Fitting a nanobody to nuclear transport factor 2

This site on nuclear transport factor 2 asks a binder to cover oily helical side chains while satisfying the charges and backbone groups of neighbouring loops and strands, which would otherwise bond to water. Every structure and binding effect described here is computed, and none is measured.

Target sequence: MGDKPIWEQIGSSFIQHYYQLFDNDRTQLGAIYIDASCLTWEGQQFQGKAAIVEKLSSLPFQKIQHSITAQDHQPTPDSCIISMVVGQLKADEDPIMGFHQMFLLKNINDAWVCTNDMFRLALHNFG

Starting nanobody: QVQLQESGGGLVQPGSSLRLSCAASGFDFDKYSMHWVRQAPGKGPEWVSSISKDGKTTNYATSVKGRFSISRDNPSKTLYLQMNSLRPEDSAVYYCAALRISPPDGPLRAKLYRGQGTQVTVSS

The two are predicted to dock like this:
């Protein structure tokens, strides 16, 4: 209760909005990236809003649902927000998979956009 | 022109009380949640307390719970922080802040205004 900083409120609102857009219609995610944005998706880099939306729109599934297990938010010295997400996703009829994703959020004219985005499936090798 | 002006800070002894005020203008005060944030020299900002736009929900950092009380008066566009049983670790510049996160229509929009701060120093 006593640990709700302003950056956590903004960060958590961004995360909720991001996955709602992603799961409902990921072709609309262009509103949250800018031309300077960079996405690393499973180690592959995509530069700029157009390339990022093209990559996300082309992912090989029809339906997806993200479920957030935990999230962490930090203010940066230059007034950005680092947001880290750990969760689970279900794409089509595939088994549920874990994932983690990191966002760097920047305020541009009261709009909070993502300038850096790194996504990986949480694959474990217990051996 | 948005303005948040804090006042009421000062130099006091441990155990004393202070009441901070924040006068707001230039925005729809009653649509914003209001916050107190403090920053001591060499440390990052620390959130202290929040109050919902209608004044009915308050929250406090564990370090101040039971000693500090946040309130607001929407007709006068003023935010308050009553600080009791002050300790040396409460010494900081205290900022009031106004936050409004709008329902998404495109990117997430969040307006955040912050005042210039008022110094509170608690020392013997």
């Amino acid at each position: 209760m006593g640990d709700k900083p302003i950056w956590e409120q903004i960060g958590s609102s961004f995360i909720q909005h991001y996955y709602q857009l992603f799961d409902n219609d990921r072709t609309q995610l262009g509103a949250i990236y800018i031309d300077a944005s960079c996405l690393t998706w499973e180690g592959q880099q995509f530069q700029g809003k157009a390339a990022i939306v093209e990559k996300l729109s082309s992912l090989p599934f029809q339906k997806i649902q993200h479920s957030i297990t935990a999230q962490d938010h930090q203010p940066t010295p230059d007034s950005c927000i680092i947001s880290m997400v750990v969760g689970q996703l279900k794409a089509d009829e595939d088994p549920i998979m874990g994932f983690h994703q990191m966002f760097l959020l920047k305020n541009i004219n009261d709009a909070w956009v993502c300038t850096n985005d790194m996504f990986r499936l949480a694959l474990h090798n217990f051996g | 022109q948005v303005q948040l002006q804090e006042s009421g800070g000062g130099l006091v002894q441990p155990g004393s009380s202070l009441r901070l005020s924040c006068a707001a203008s230039g925005f729809d005060f009653d649509k914003y949640s209001m916050h107190w944030v403090r920053q001591a020299p060499g440390k990052g900002p620390e959130w202290v307390s929040s109050i919902s736009k209608d004044g009915k929900t308050t929250n406090y950092a564990t370090s101040v719970k039971g000693r500090f009380s946040i309130s607001r008066d929407n007709p006068s566009k003023t935010l308050y922080l009553q600080m009791n049983s002050l300790r040396p670790e409460d010494s900081a510049v205290y900022y009031c802040a106004a936050l409004r996160i709008s329902p998404p229509d495109g990117p997430l929009r969040a307006k955040l205004y912050r005042g210039q701060g008022t110094q509170v120093t608690v020392s013997s």

Numbering is sequential along each chain, with no antibody scheme. Initially, the nanobody's third binding loop, CDR3, makes most of the contacts, lying against the target helix from Ile6 to His17. Each variant changes binder residues in the incumbent, the best design so far.

Q: What happens with threonine in place of Leu108 and tyrosine in place of Arg109?

A: Binding is predicted to weaken greatly. Leu108 packs against target Ser13 and Phe14, and Arg109 hydrogen-bonds to the backbone of target Asn109. Threonine probably covers the helix poorly, but the variant has no reliable pose to check.

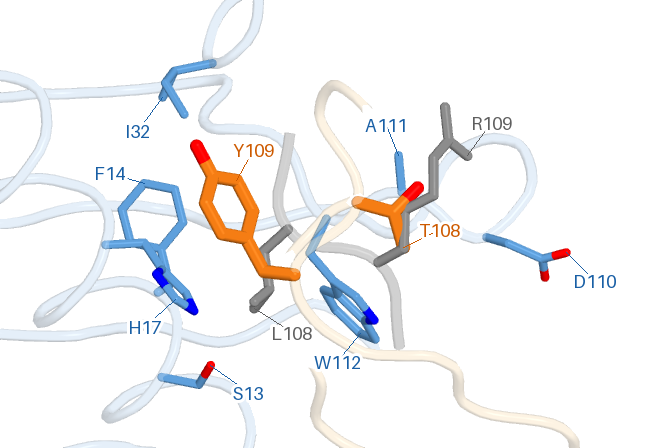
Changes at binder positions 108 and 109 near target Phe14 and Trp112, with old side chains gray, new ones orange and target residues blue. Only one of the repeated predictions is pictured each time, with dashes for its possible hydrogen bonds; the text follows the consensus of the predictions, so the two can differ.

Q: What about isoleucine in place of Pro107, with glutamate in place of both Lys111 and Leu112?

A: These changes are predicted to weaken binding sharply, and the binder's placement becomes uncertain. Lys111 forms a salt bridge with target Asp110, which glutamate would likely repel. Leu112's contact with target Ile6 and Pro107's with target Ala31 and Ala111 may also suffer.

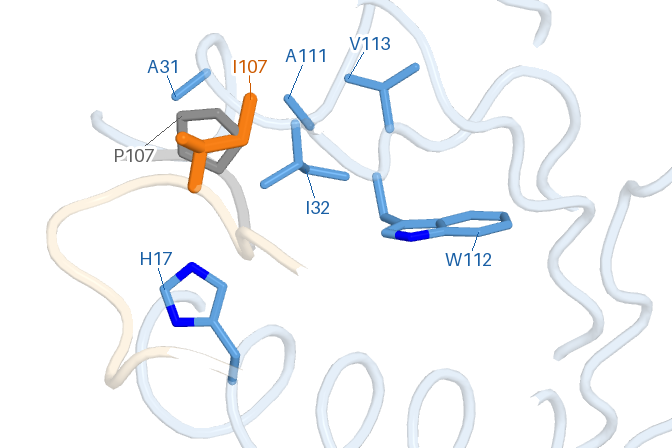
Isoleucine in place of Pro107, near target Ala31 and Ala111.

Q: How do glutamine in place of His35, isoleucine in place of Leu108 and histidine in place of Ala110 fare?

A: Predicted binding is far weaker, with no dependable pose. Ala110 touches target Ile10 while pairing backbones with target Asp110, so a ring may not fit. Disturbing His35 on target Ile6 or Leu108 on the helix could contribute.

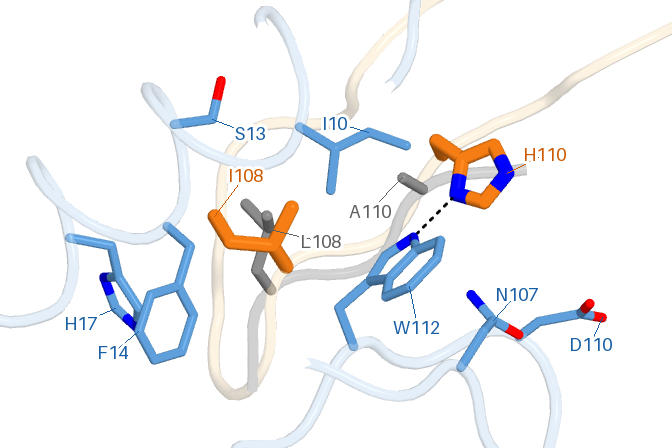
Changes at binder positions 108 and 110, near target Ile10 and Phe14.

Q: What does serine in place of Ile101 do?

A: This change alone is predicted to weaken binding greatly. Ile101 lies across target Gln9, Ile10 and Ser13. The variant cannot be placed reliably, but small, polar serine probably forfeits important hydrophobic packing.

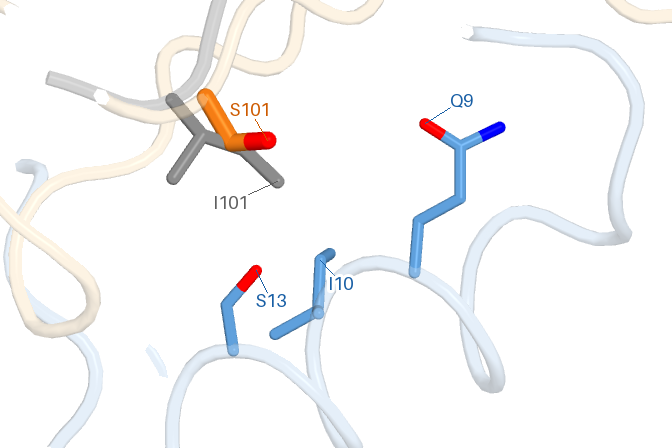
Serine in place of Ile101, beside target Gln9, Ile10 and Ser13.

Q: And leucine in place of His35, phenylalanine in place of Asn59 and threonine in place of Ile101?

A: Much weaker binding is predicted, and the pose is unresolved. Threonine keeps isoleucine's branching but is shorter and polar, plausibly a poor partner for target Ile10. Its effect cannot be separated from replacing His35, which touches target Ile6, or Asn59, which has no steady contact.

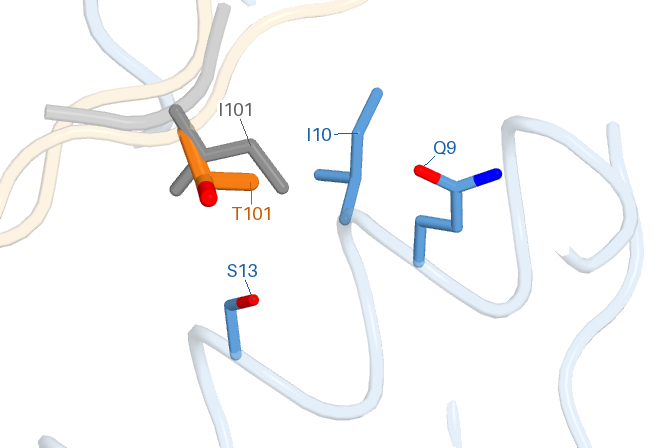
Threonine in place of Ile101, beside target Gln9, Ile10 and Ser13.

Q: What follows from serine in place of Thr58, arginine in place of Pro104 and histidine in place of Arg109?

A: The variant is predicted to strengthen binding and becomes the incumbent. The new side chains hardly explain why: Ser58 grazes target Asp3, Arg104 gives up proline's contact with target His17, and His109 loses the bond to target Asn109. The benefit may lie elsewhere, as binder Val37, Ser50 and Ser52 now meet target Trp7, Lys4 and Gly2, respectively. CDR3 also shifts, setting Pro107 against the helix.

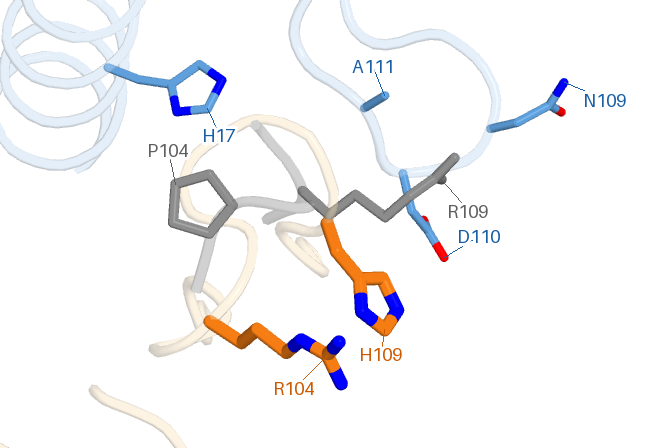
Changes at binder positions 104 and 109, with target His17, Asn109 and Asp110.

Q: Does isoleucine in place of Leu112 matter?

A: It is predicted to weaken binding. Both isomers touch target Ile6, but binder Ile101 loses target Ile10, despite new contacts elsewhere. Branching nearer the backbone may nudge the loop out of position.

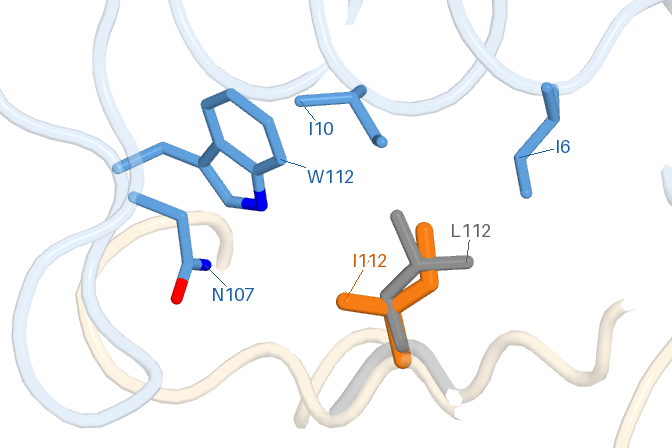
Isoleucine in place of Leu112, near target Ile6 and Ile10.

Q: What about valine in place of Ile101, phenylalanine in place of Ser102 and isoleucine in place of Pro107?

A: Binding is predicted to weaken. Shorter Val101 misses target Gln9, Phe102 finds no steady partner, and Ile107 leaves proline's spot for target Ala31 and Ala111. Binder Val37 and Trp47 also lose target Trp7. Trimming position 101 is a plausible cost, given the serine result.

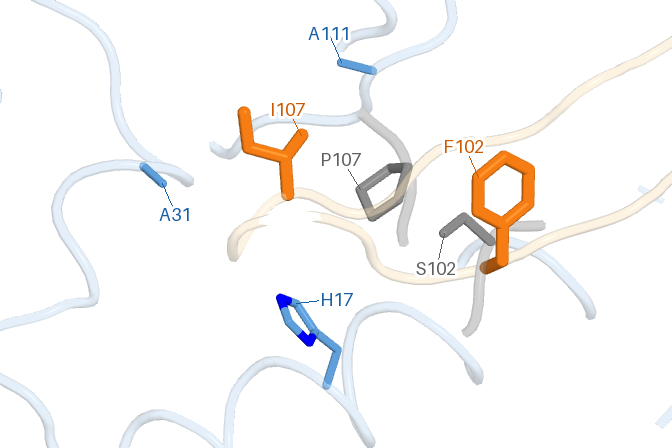
Changes at binder positions 102 and 107, with target His17, Ala31 and Ala111 and the old binder overlaid on the new pose.

Q: How do threonine in place of Ser33, serine in place of Thr57 and isoleucine in place of Pro107 fare?

A: Together they are predicted to strengthen binding, and all are kept. Thr33 adds a hydrogen bond to target Gln9, and Ser57 adds one to target Asp3. Ile107 covers the small nonpolar target residues Ala31 and Ala111, while binder Leu108 regains target Ser13. Since Ile107 also appears in weaker variants, its value may depend on the accompanying changes.

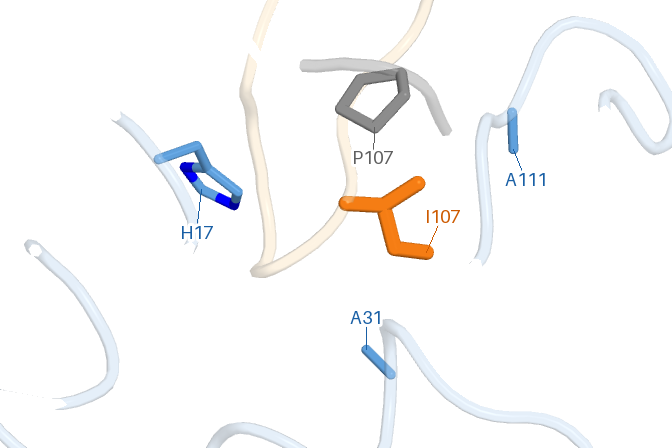
Isoleucine in place of Pro107, near target Ala31 and Ala111, with the old binder overlaid on the new pose.

Q: What comes of phenylalanine in place of Leu108, arginine in place of His109 and serine in place of Ala110?

A: The prediction is weaker binding. Phe108 reaches target His17 and Ser110 hydrogen-bonds to target Trp112, while Arg109 only brushes the surface. However, binder Ile107 loses both target alanines, and Ser57 its bond to target Asp3. The larger ring may displace its neighbour.

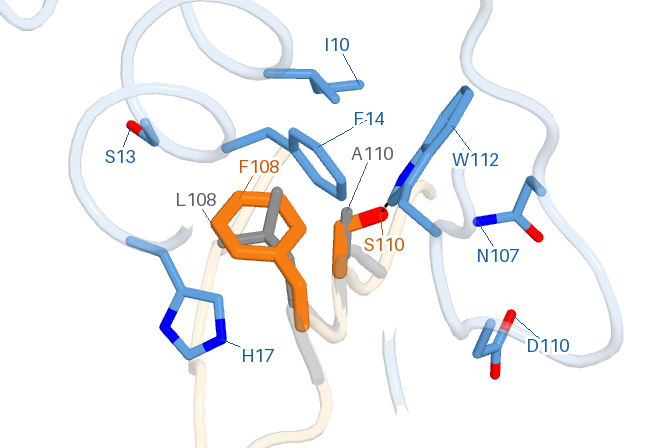
Changes at binder positions 108 and 110, near target His17 and Trp112.

Q: And tyrosine in place of Ser50 with arginine in place of Ala110?

A: This pair is predicted to weaken binding severely. Ser50 hydrogen-bonds to the backbone of target Lys4, and Ala110 to that of target Asp110. Such close approaches probably leave little room for bulk, though no trustworthy pose emerges.

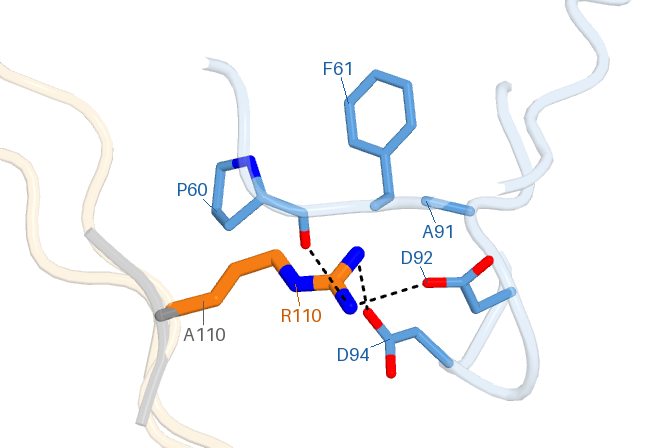
Arginine in place of Ala110, with target Pro60, Phe61 and Asp92 and the old binder overlaid on the new pose.

Q: What happens with arginine in place of Thr33, histidine in place of Ser50 and asparagine in place of Lys111?

A: Predicted binding weakens greatly, leaving the arrangement uncertain. Larger residues may disrupt the bonds from Thr33 and Ser50 to target Gln9 and Lys4, and neutral asparagine cannot keep the salt bridge to target Asp110.

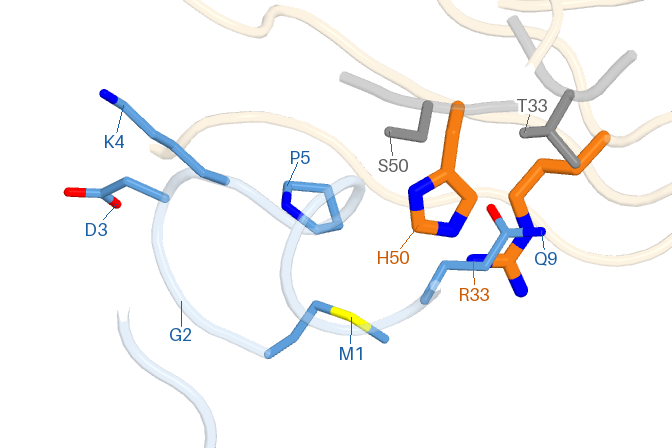
Changes at binder positions 33 and 50, near target Asp3, Lys4 and Gln9.

Q: What about isoleucine in place of His35, serine in place of Ile51 and leucine in place of Ala110?

A: Far weaker binding is predicted, without a credible pose. Leucine may crowd the backbone pairing with target Asp110. Yet His35's contact with target Ile6 is also at stake, and Ile51, though scarcely touching the target, may support the nanobody's fold.

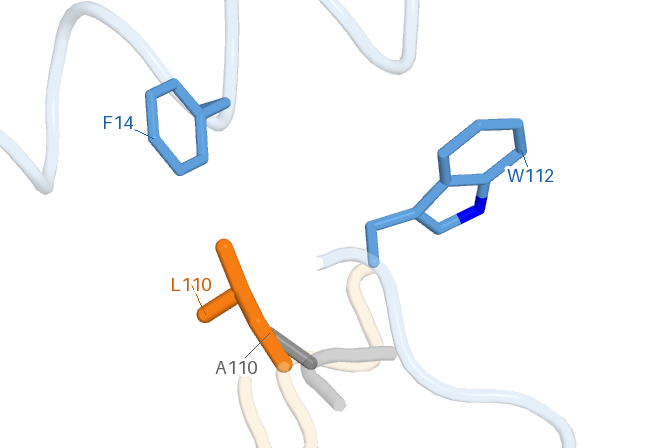
Leucine in place of Ala110, with target Phe14 and Trp112 and the old binder overlaid on the new pose.

Q: How do isoleucine in place of Asp105, tryptophan in place of Gly106 and valine in place of Leu108 fare?

A: They are predicted to weaken binding. Ile105 bonds through its backbone to target His17, and Trp106 reaches target Leu21 and Gln28. But Val108 loses target Phe14 and binder Thr33 loses target Gln9, suggesting that new contacts at the rim do not repay these losses.

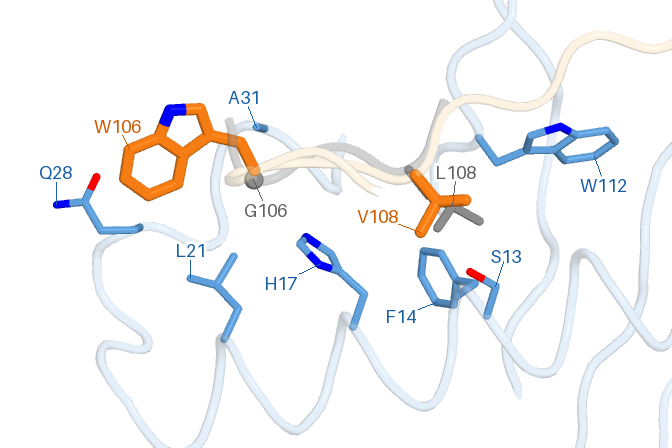
Changes at binder positions 106 and 108, near target Phe14, Leu21 and Gln28.

Q: What does isoleucine in place of Pro103 do?

A: It is predicted to strengthen binding and joins the incumbent. Both residues rest on target His17, but isoleucine may cover the ring better or free the backbone from proline's constraint. Binder His109 gains packing on target Ala111, while Lys111 loses some on target Asp110.

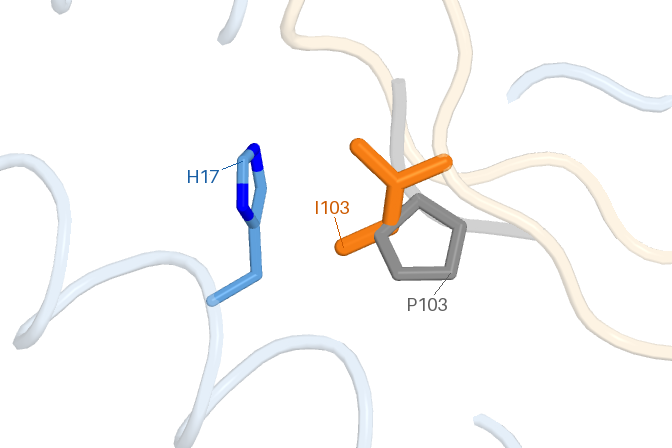
Isoleucine in place of Pro103, beside target His17.

Q: What follows from phenylalanine in place of Ser102 and serine in place of Ala110?

A: Binding is predicted to strengthen slightly, and both are kept. Ser110 retains alanine's contacts and adds a hydrogen bond to target Trp112, although binder Leu112 loses target Ile6. Position 102 still has no steady contact, so serine is the likelier contributor, but neither change is tested alone.

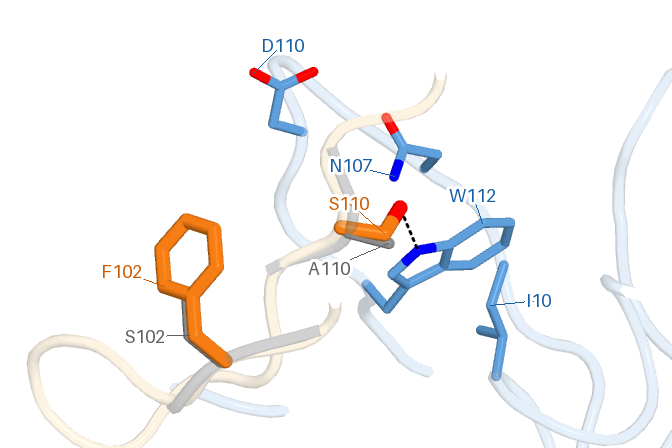
Changes at binder positions 102 and 110, with target Ile10, Asp110 and Trp112.

This variant is the best overall, with far stronger predicted binding than the starting nanobody.

Its sequence: QVQLQESGGGLVQPGSSLRLSCAASGFDFDKYTMHWVRQAPGKGPEWVSSISKDGKSSNYATSVKGRFSISRDNPSKTLYLQMNSLRPEDSAVYYCAALRIFIRDGILHSKLYRGQGTQVTVSS

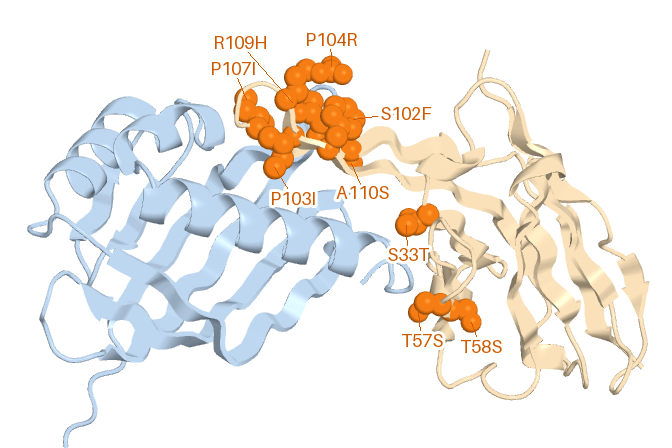
The final complex, with the target pale blue, the binder pale orange and side chains that differ from the start as orange spheres.

The predictions favor hydrophobic CDR3 side chains along the target helix: Leu99 and Ile101 over target Ile10, Leu108 on target Phe14 and Ile103 on target His17, with Ile107 nearby on target Ala31 and Ala111. Single changes directly support isoleucine at 101 and 103 and leucine at 112. Other preferences are inferred from contacts and grouped changes.

Around that core, they favor small hydroxyl-bearing residues: Thr33 for target Gln9, Ser50 and Ser57 beside target Asp3, and Ser110 for target Trp112. Binder positions 108 and 110 pair backbones with the target, and Lys111 supplies a positive charge for target Asp110. The predictions argue against shorter or polar residues at 101, replacing His35, Leu108 or Lys111, and adding bulk at 50 or 110.